A phenylalanine on a loop of the target, a DJ-1/PfpI domain-containing protein from a marine sediment metagenome, offers its ring to a nanobody. Around it lie charged side chains and a helix bearing an isoleucine and two tyrosines.

Target sequence: MAKKVLLLIENEFRDEEVIYPYYRFKEAGYDVKVVGPEADKEYKGKFGVVFKSDLSASQISLDDVVALIIPGGNAPDKMRIQKNMVDLVKRASYQQKIIAAICHGGLMLVEADIVRGRKVTGYRSIATDLKNAGGAVSR

Starting nanobody: EVQLVESGGGLVQPGGSLRLSCAASGGTLYGYATGWFRQAPGKEREFVAAIIQFLGYRAYADSVKGRFTISADNSKNTAYLQMNSLKPEDTAVYYCAKDTDDDGTDWGQGTLVTVSS

In silico complex, binder last:
Amino acid sequence: MAKKVLLLIENEFRDEEVIYPYYRFKEAGYDVKVVGPEADKEYKGKFGVVFKSDLSASQISLDDVVALIIPGGNAPDKMRIQKNMVDLVKRASYQQKIIAAICHGGLMLVEADIVRGRKVTGYRSIATDLKNAGGAVSR
Amino acid sequence: EVQLVESGGGLVQPGGSLRLSCAASGGTLYGYATGWFRQAPGKEREFVAAIIQFLGYRAYADSVKGRFTISADNSKNTAYLQMNSLKPEDTAVYYCAKDTDDDGTDWGQGTLVTVSS
Repeated sequence: MAKKVLLLIENEFRDEEVIYPYYRFKEAGYDVKVVGPEADKEYKGKFGVVFKSDLSASQISLDDVVALIIPGGNAPDKMRIQKNMVDLVKRASYQQKIIAAICHGGLMLVEADIVRGRKVTGYRSIATDLKNAGGAVSR
Repeated sequence: EVQLVESGGGLVQPGGSLRLSCAASGGTLYGYATGWFRQAPGKEREFVAAIIQFLGYRAYADSVKGRFTISADNSKNTAYLQMNSLKPEDTAVYYCAKDTDDDGTDWGQGTLVTVSS
């Protein structure tokens, strides 16, 4: 069974930070699921890239999920006011999944109250971090 | 700091063509999303087209698909917008834009395109 990677999405994401991990993880054999506040909804990046969500954050089981990716841009500002998105990040943290926050994606970790007592970092080479298992969350 | 300079705007008849250029200095376009937005009088600025060179990815607004083509020449650090089959609705100031490392956007000063008989 392919391991799952969750790619969180909201409008005004930085286009590269959604496209790049999407392709890289699919090429590496992961089942990449695009997760927004609503399922089956189109979200647009700052530069017009369109991604449709597969699932809402309320529908997600973390079974077989190895990583959760939070892209930057203006998307984290819009995402942090969505309770189901914040709750998903909190659940992923409690289950010690790899969480990769890019640029302003770290706002979701603050909103979910995860950074208390933990180190947090952003990565641009997420596939390498997944191979190293358990090393992705640091300053 | 990056400066973006648009050129190639002008007056053209409906059905005509124009090629816009966006020359960048003080930083490379290659590693960043680069694109065109336009603002018609009394309207909000809207997305037109974008290129993400290192991913081989291009995006277009529905209103311009099939008529406009975005491209780039890395040796000249320049992005281009080829506009064919122009319509009066395409009349606008066209702005070049580039993503920045800190999730911001660099904007050019704009070039006017007028499509009129």

All structures and binding effects described here are computed, and none is measured. Residues are numbered sequentially along each chain, without an antibody numbering scheme.

At the start, the target's Phe47 is surrounded by the binder's Ala33, Phe37, Ala50, Ala97, Asp99 and its own Phe47. CDR2 rests against the target's Glu16, Ile19 and Val49, while CDR3 forms salt bridges with the target's Arg14 and Lys46. Each mutant is made from, and compared with, the best design so far, called the reference.

## Mutant 1: position 54

Binding under the replacement of Phe54 by Ile is predicted to be preserved. This CDR2 ring packs against the target's Glu16, whereas isoleucine finds no lasting contact. A ring lying against an acidic side chain apparently contributes little here. The starting design remains the reference.

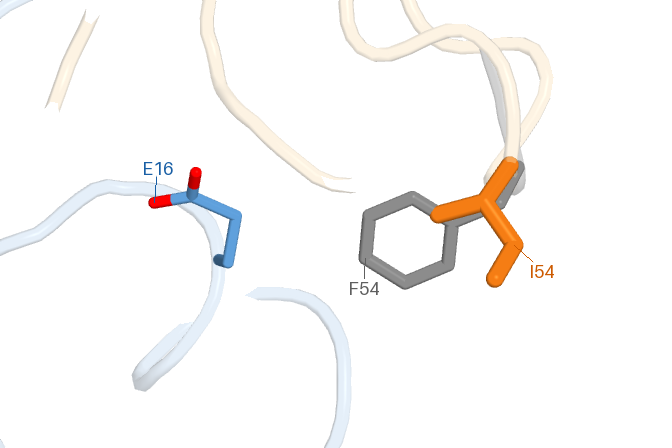
Phe54 to Ile beside the target's Glu16, with the old side chain gray, the new one orange and target residues blue. The close-ups each come from a single predicted structure, whose polar contacts are dashed; some don't hold up in repeat predictions, and the text doesn't count them.

## Mutant 2: position 50

The predicted effect of Ala50 to Tyr on binding is a large reduction. The alanine's methyl group, in CDR2, sits against the target's Phe47, and with tyrosine no reliable complex emerges. The larger side chain probably fills space that the target's ring needs. Alanine stays.

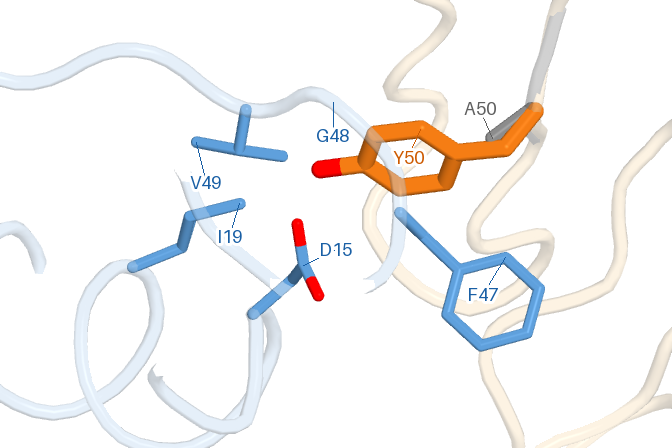
Ala50 to Tyr, laid onto the reference pose, with the target's Ile19, Phe47 and Val49.

## Mutant 3: positions 32, 35 and 104

With Tyr32 to Lys, Gly35 to Leu and Gly104 to Lys together, predicted affinity sinks far below that of the reference. In CDR1, Tyr32 only grazes the target's Arg14 and Glu16, and Gly35 grazes its Phe47. In CDR3, Gly104 makes a backbone hydrogen bond to the target's Lys46.

The mutant cannot be placed with confidence. Crowding by leucine and repulsion between the new lysines and the target's basic residues are both plausible, but the causes cannot be separated. All three replacements are discarded.

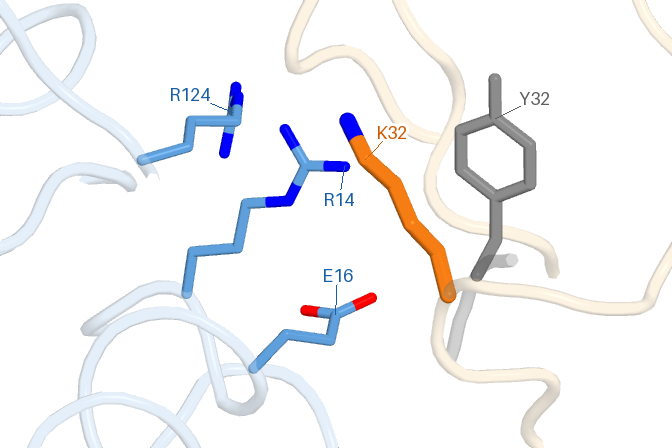
Tyr32 to Lys, laid onto the reference pose, with the target's Arg14, Glu16 and Arg124.

## Mutant 4: position 32

Should Tyr32 be changed to Gly, recognition of the target is expected to improve. Tyrosine brushes the target's Arg14 and Glu16, and glycine keeps only a faint touch on Glu16, so the contacts do not explain the gain. Removing the side chain may let CDR1 settle more comfortably. This mutant becomes the reference.

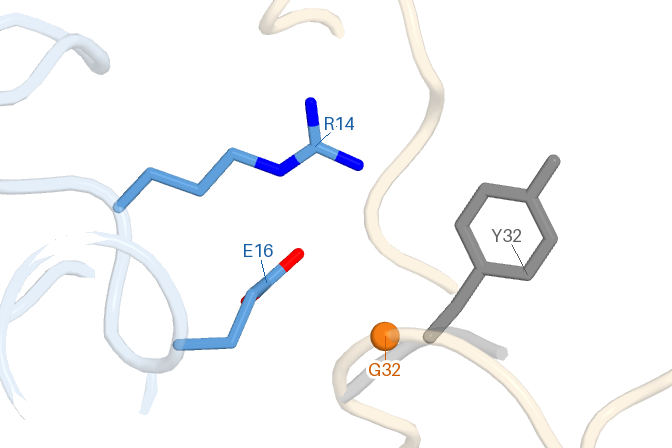
Tyr32 to Gly, with the target's Arg14 and Glu16.

## Mutant 5: position 97

The binder bearing Ala97 to Leu is modelled to engage the target far less tightly than the reference does. Ala97, at the base of CDR3, packs on the target's Phe47, and the leucine mutant has no dependable binding pose. Leucine would ordinarily suit an aromatic partner, so the likely obstacle is its size, as with tyrosine at position 50. Alanine is retained.

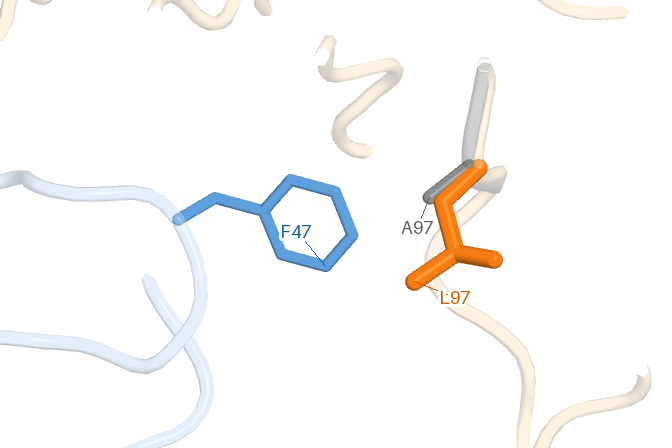
Ala97 to Leu, laid onto the reference pose, with the target's Phe47.

## Mutant 6: position 102

Asp102 to Ser can be regarded as neutral for predicted binding. The CDR3 aspartate lies against the target's Tyr123, while serine gives up that contact and merely skims the target's Arg14. Neither the charge nor the packing seems important, and the reference is unchanged.

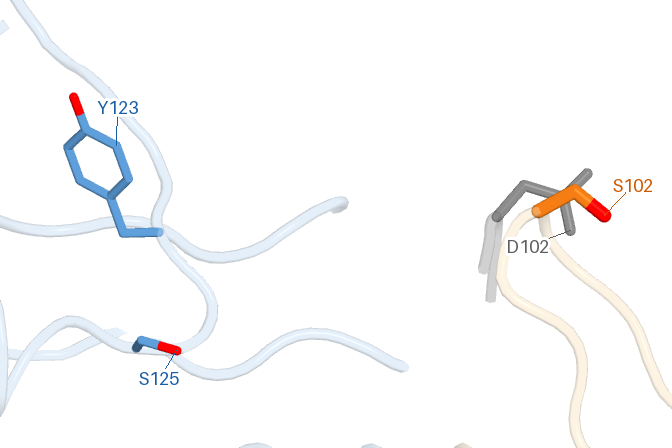
Asp102 to Ser, with the target's Tyr123 and Ser125.

## Mutant 7: position 35

Binding under Gly35 to Glu is predicted to be severely impaired. Glycine lies just within reach of the target's Phe47, and glutamate leaves the complex without a credible arrangement. It would probably push both bulk and charge into a tight, nonpolar space. A lack of room would also fit mutant 3, which carries leucine here. Glycine stays.

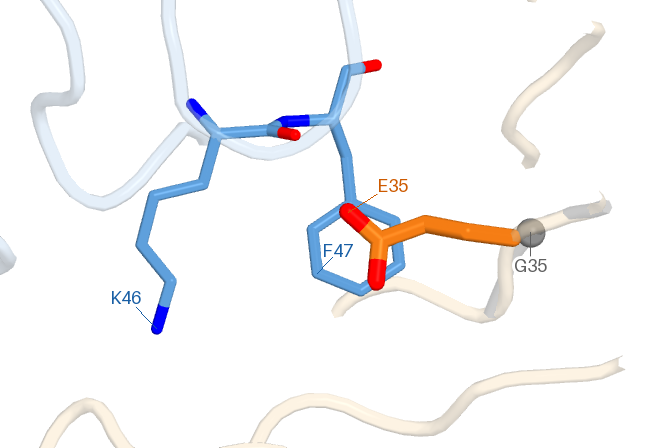
Gly35 to Glu, laid onto the reference pose, with the target's Lys46 and Phe47.

## Mutant 8: position 52

The computed effect of Ile52 to Phe on binding is an improvement. In the reference, this CDR2 isoleucine packs only on the target's Asp15. Phenylalanine keeps that contact and extends to the target's Ile19 and Val49, suggesting that there is a nonpolar surface here for a broader side chain to cover.

Elsewhere, the binder's Phe54 leaves the target's Glu16, and its Asp99 no longer sits close to the like charge of the target's Asp15. Phe52 joins Gly32 in the new reference.

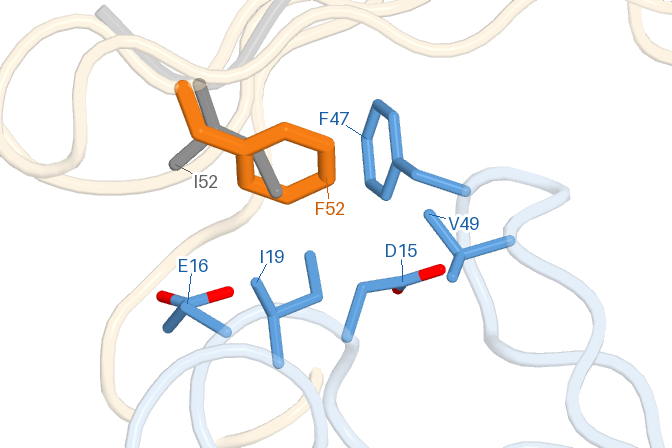
Ile52 to Phe, with the target's Asp15, Ile19 and Val49.

## Mutant 9: positions 52, 99 and 100

With Phe52 to Ile, Asp99 to Thr and Thr100 to Asn, affinity is expected to fall far below that of the reference. Isoleucine packs on the target's Asp15 and Glu16 but loses Ile19 and Val49. In CDR3, Thr99 stays on the target's Phe47 and hydrogen bonds to Glu16, while forfeiting the aspartate's salt bridges to Arg14 and Lys46. Asn100 makes a backbone hydrogen bond to the target's Arg14, which threonine only grazed.

The new hydrogen bonds evidently do not offset the losses. Undoing mutant 8 probably contributes, although the share of each replacement is unknown. None is kept.

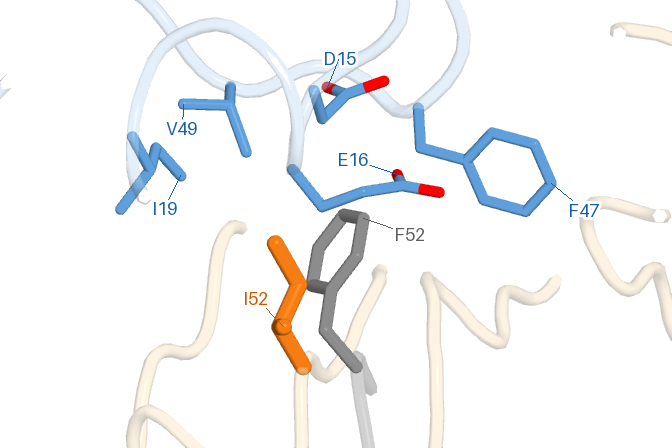
Phe52 to Ile, with the target's Asp15, Glu16, Ile19 and Val49.

## Mutant 10: positions 55, 99 and 105

Should Leu55 to Val, Asp99 to His and Thr105 to Val be made together, recognition is predicted to improve. In CDR2, Leu55 packs on the target's Glu16, Ile19 and Tyr20, whereas valine sits farther along the helix, on Tyr20, Tyr23 and Arg24. His99 gives up the salt bridges but packs on the target's Arg14, Glu16 and Phe47, and a hydrogen bond to Glu16 replaces the meeting of two negative charges. In CDR3, Val105 packs on the target's Phe47, which threonine scarcely reached.

The binder's Gly32 and Ala33 also gain backbone hydrogen bonds to the target's Tyr20 and Glu16, respectively, while its Asp103 loses one to Lys46. No single replacement can be credited, and all three pass into the new reference.

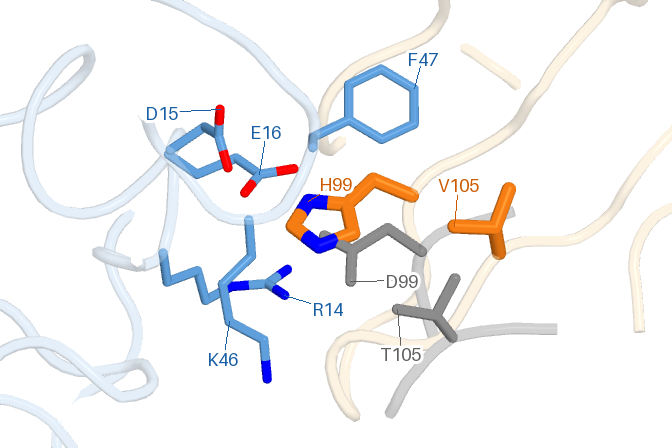
Asp99 to His and Thr105 to Val, with the target's Arg14, Glu16, Lys46 and Phe47.

## Mutant 11: position 57

The binder bearing Tyr57 to Phe is predicted to hold the target much less tightly than the reference does. This CDR2 tyrosine packs on the target's Ile19 and Tyr23, and phenylalanine shifts to Ile19 and Val49. The binder also loses the hydrogen bond from Gly32 and the packing of Phe52, both with the target's Tyr20, and a backbone hydrogen bond from Phe54 to the target's Arg24.

Only a hydroxyl has been removed, and no hydrogen bond to the target is evident for it. It may instead help position CDR2 along the helix. Tyrosine stays.

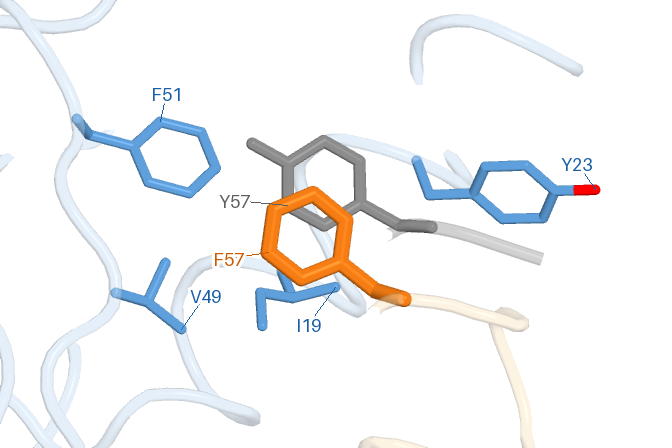
Tyr57 to Phe, with the target's Ile19, Tyr23 and Val49.

## Mutant 12: position 57

Tyr57 to Glu amounts to a major downgrade in predicted binding. Glutamate still touches the target's Ile19 and Tyr23, but offers these largely nonpolar partners a charge in place of a ring. The binder's Gly32 again loses its bond to the target's Tyr20, and its Phe54 and Val55 stop packing on Arg24. Neither a bare ring nor a polar acid seems able to stand in for tyrosine, so the reference is unchanged.

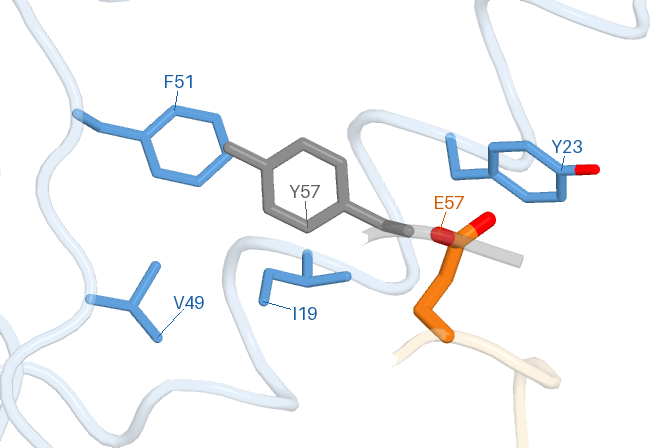
Tyr57 to Glu, with the target's Ile19 and Tyr23.

## Mutant 13: position 101

Binding under Asp101 to Phe is computed to remain about the same. The CDR3 aspartate hardly touches the target's Arg14, and phenylalanine rests on the target's Ser138. Tolerance of such different side chains suggests a peripheral position, where an added contact earns little. The replacement is not carried forward.

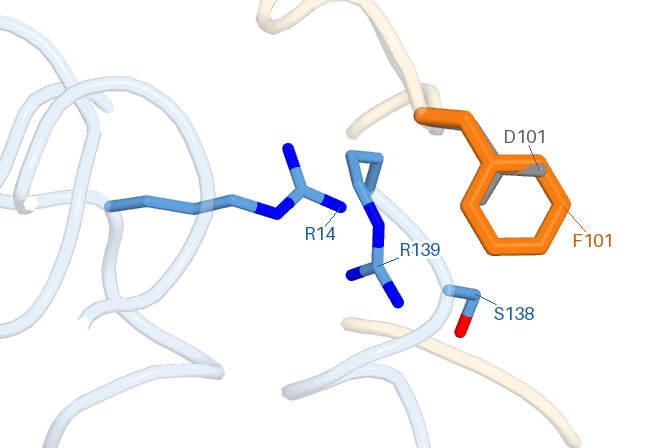
Asp101 to Phe, with the target's Arg14, Ser138 and Arg139.

## Mutant 14: position 55

The modelled effect of Val55 to Glu on binding is a steep reduction. Valine packs on the target's Tyr20, Tyr23 and Arg24. Glutamate forms no salt bridge with that arginine and lies instead against Glu16, Ile19 and Tyr20, a poor setting for a negative charge.

The binder's Phe52 and Tyr57 gain contacts with the target's Phe47 and Val49, respectively, but the hydrogen bonds to the target's Tyr20 and Arg24 disappear. CDR2 appears to slip along the helix. Valine is retained.

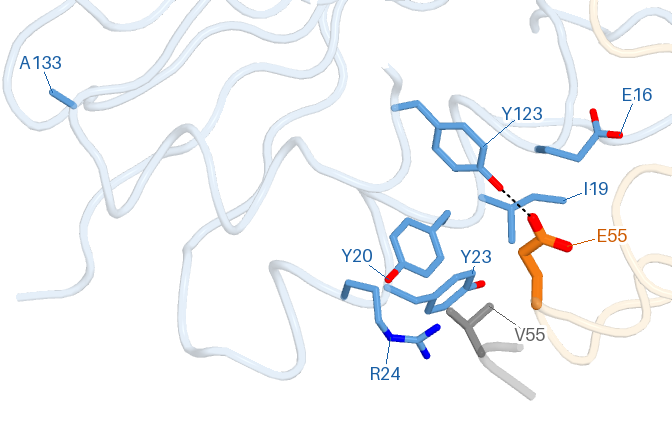
Val55 to Glu, with the target's Glu16, Ile19, Tyr20, Tyr23 and Arg24.

## Mutant 15: position 55

With Val55 to Asp, predicted affinity drops far below that of the reference. No trustworthy pose remains to compare with valine's seat on the target's Tyr20, Tyr23 and Arg24. Aspartate is close to valine in size, so this result and that for glutamate point to the acidic group as the likely problem. Valine again stays.

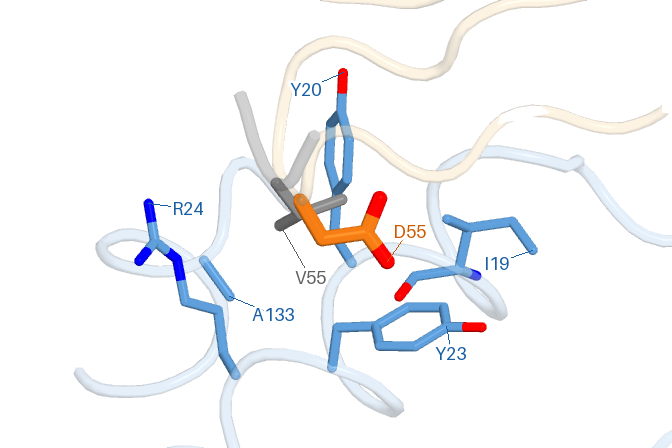
Val55 to Asp, laid onto the reference pose, with the target's Tyr20, Tyr23 and Arg24.

## Mutant 16: position 54

Should Phe54 be changed to Ile in the present reference, recognition is expected to improve. Phenylalanine now packs on the target's Tyr20 and Arg24 and makes a backbone hydrogen bond to Arg24. Isoleucine keeps only the Tyr20 packing, so the contacts alone do not account for the gain.

The same replacement is neutral in mutant 1, where this position faces the target's Glu16. A compact, branched side chain may suit the new surroundings better, which shows why a replacement can merit retesting once its neighbours change. This mutant becomes the reference.

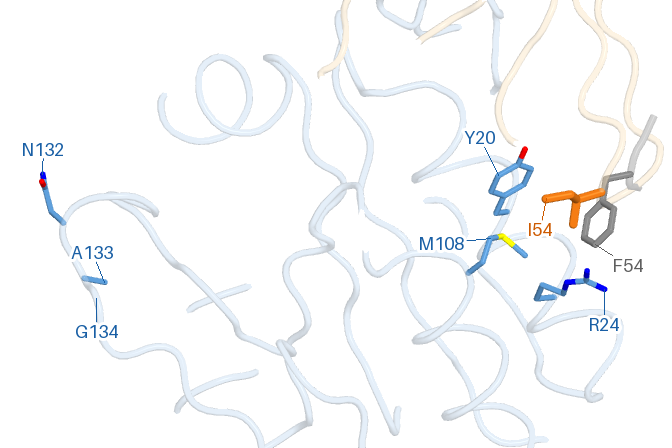
Phe54 to Ile, with the target's Tyr20 and Arg24.

## What the target asks of a binder

The best design overall carries Tyr32 to Gly, Ile52 to Phe, Phe54 to Ile, Leu55 to Val, Asp99 to His and Thr105 to Val. It is predicted to bind far better than the starting nanobody, with a confidently modelled interface.

Final nanobody: EVQLVESGGGLVQPGGSLRLSCAASGGTLYGGATGWFRQAPGKEREFVAAIFQIVGYRAYADSVKGRFTISADNSKNTAYLQMNSLKPEDTAVYYCAKHTDDDGVDWGQGTLVTVSS

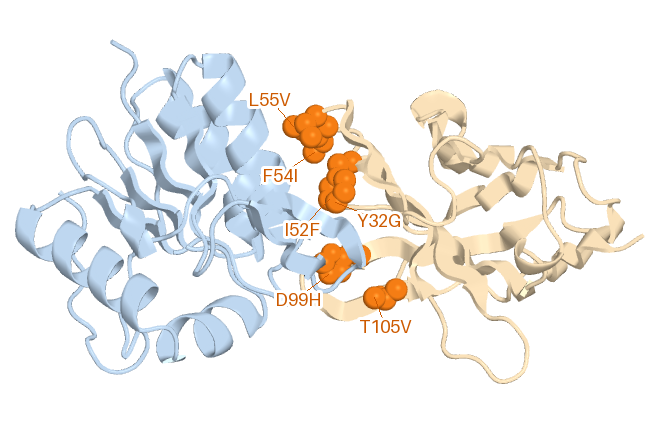
The final complex, with the target pale blue, the binder pale orange and the side chains that differ from the start shown as orange spheres.

The predictions favor a close-fitting, nonpolar pocket for the target's Phe47, with the binder's Gly35, Ala50 and Ala97 kept small and Ala33, Phe37 and Val105 completing the lining. Along the target's helix, they favor a phenylalanine at binder position 52 that reaches Ile19 and Val49, branched nonpolar side chains at 54 and 55 against Tyr20, and tyrosine at 57 against Ile19 and Tyr23. Glycine is preferred at binder position 32, where the backbone bonds to the target's Tyr20.

At the charged edge, the favored design uses His99 to hydrogen bond with the target's Glu16 and Asp103 to pair with its Arg14 and Lys46, although neither was tested alone. Binder positions 101 and 102 appear tolerant. The changes to avoid, according to these predictions, are added bulk around the target's Phe47, acidic side chains at binder positions 35, 55 and 57, and loss of the hydroxyl on the binder's Tyr57.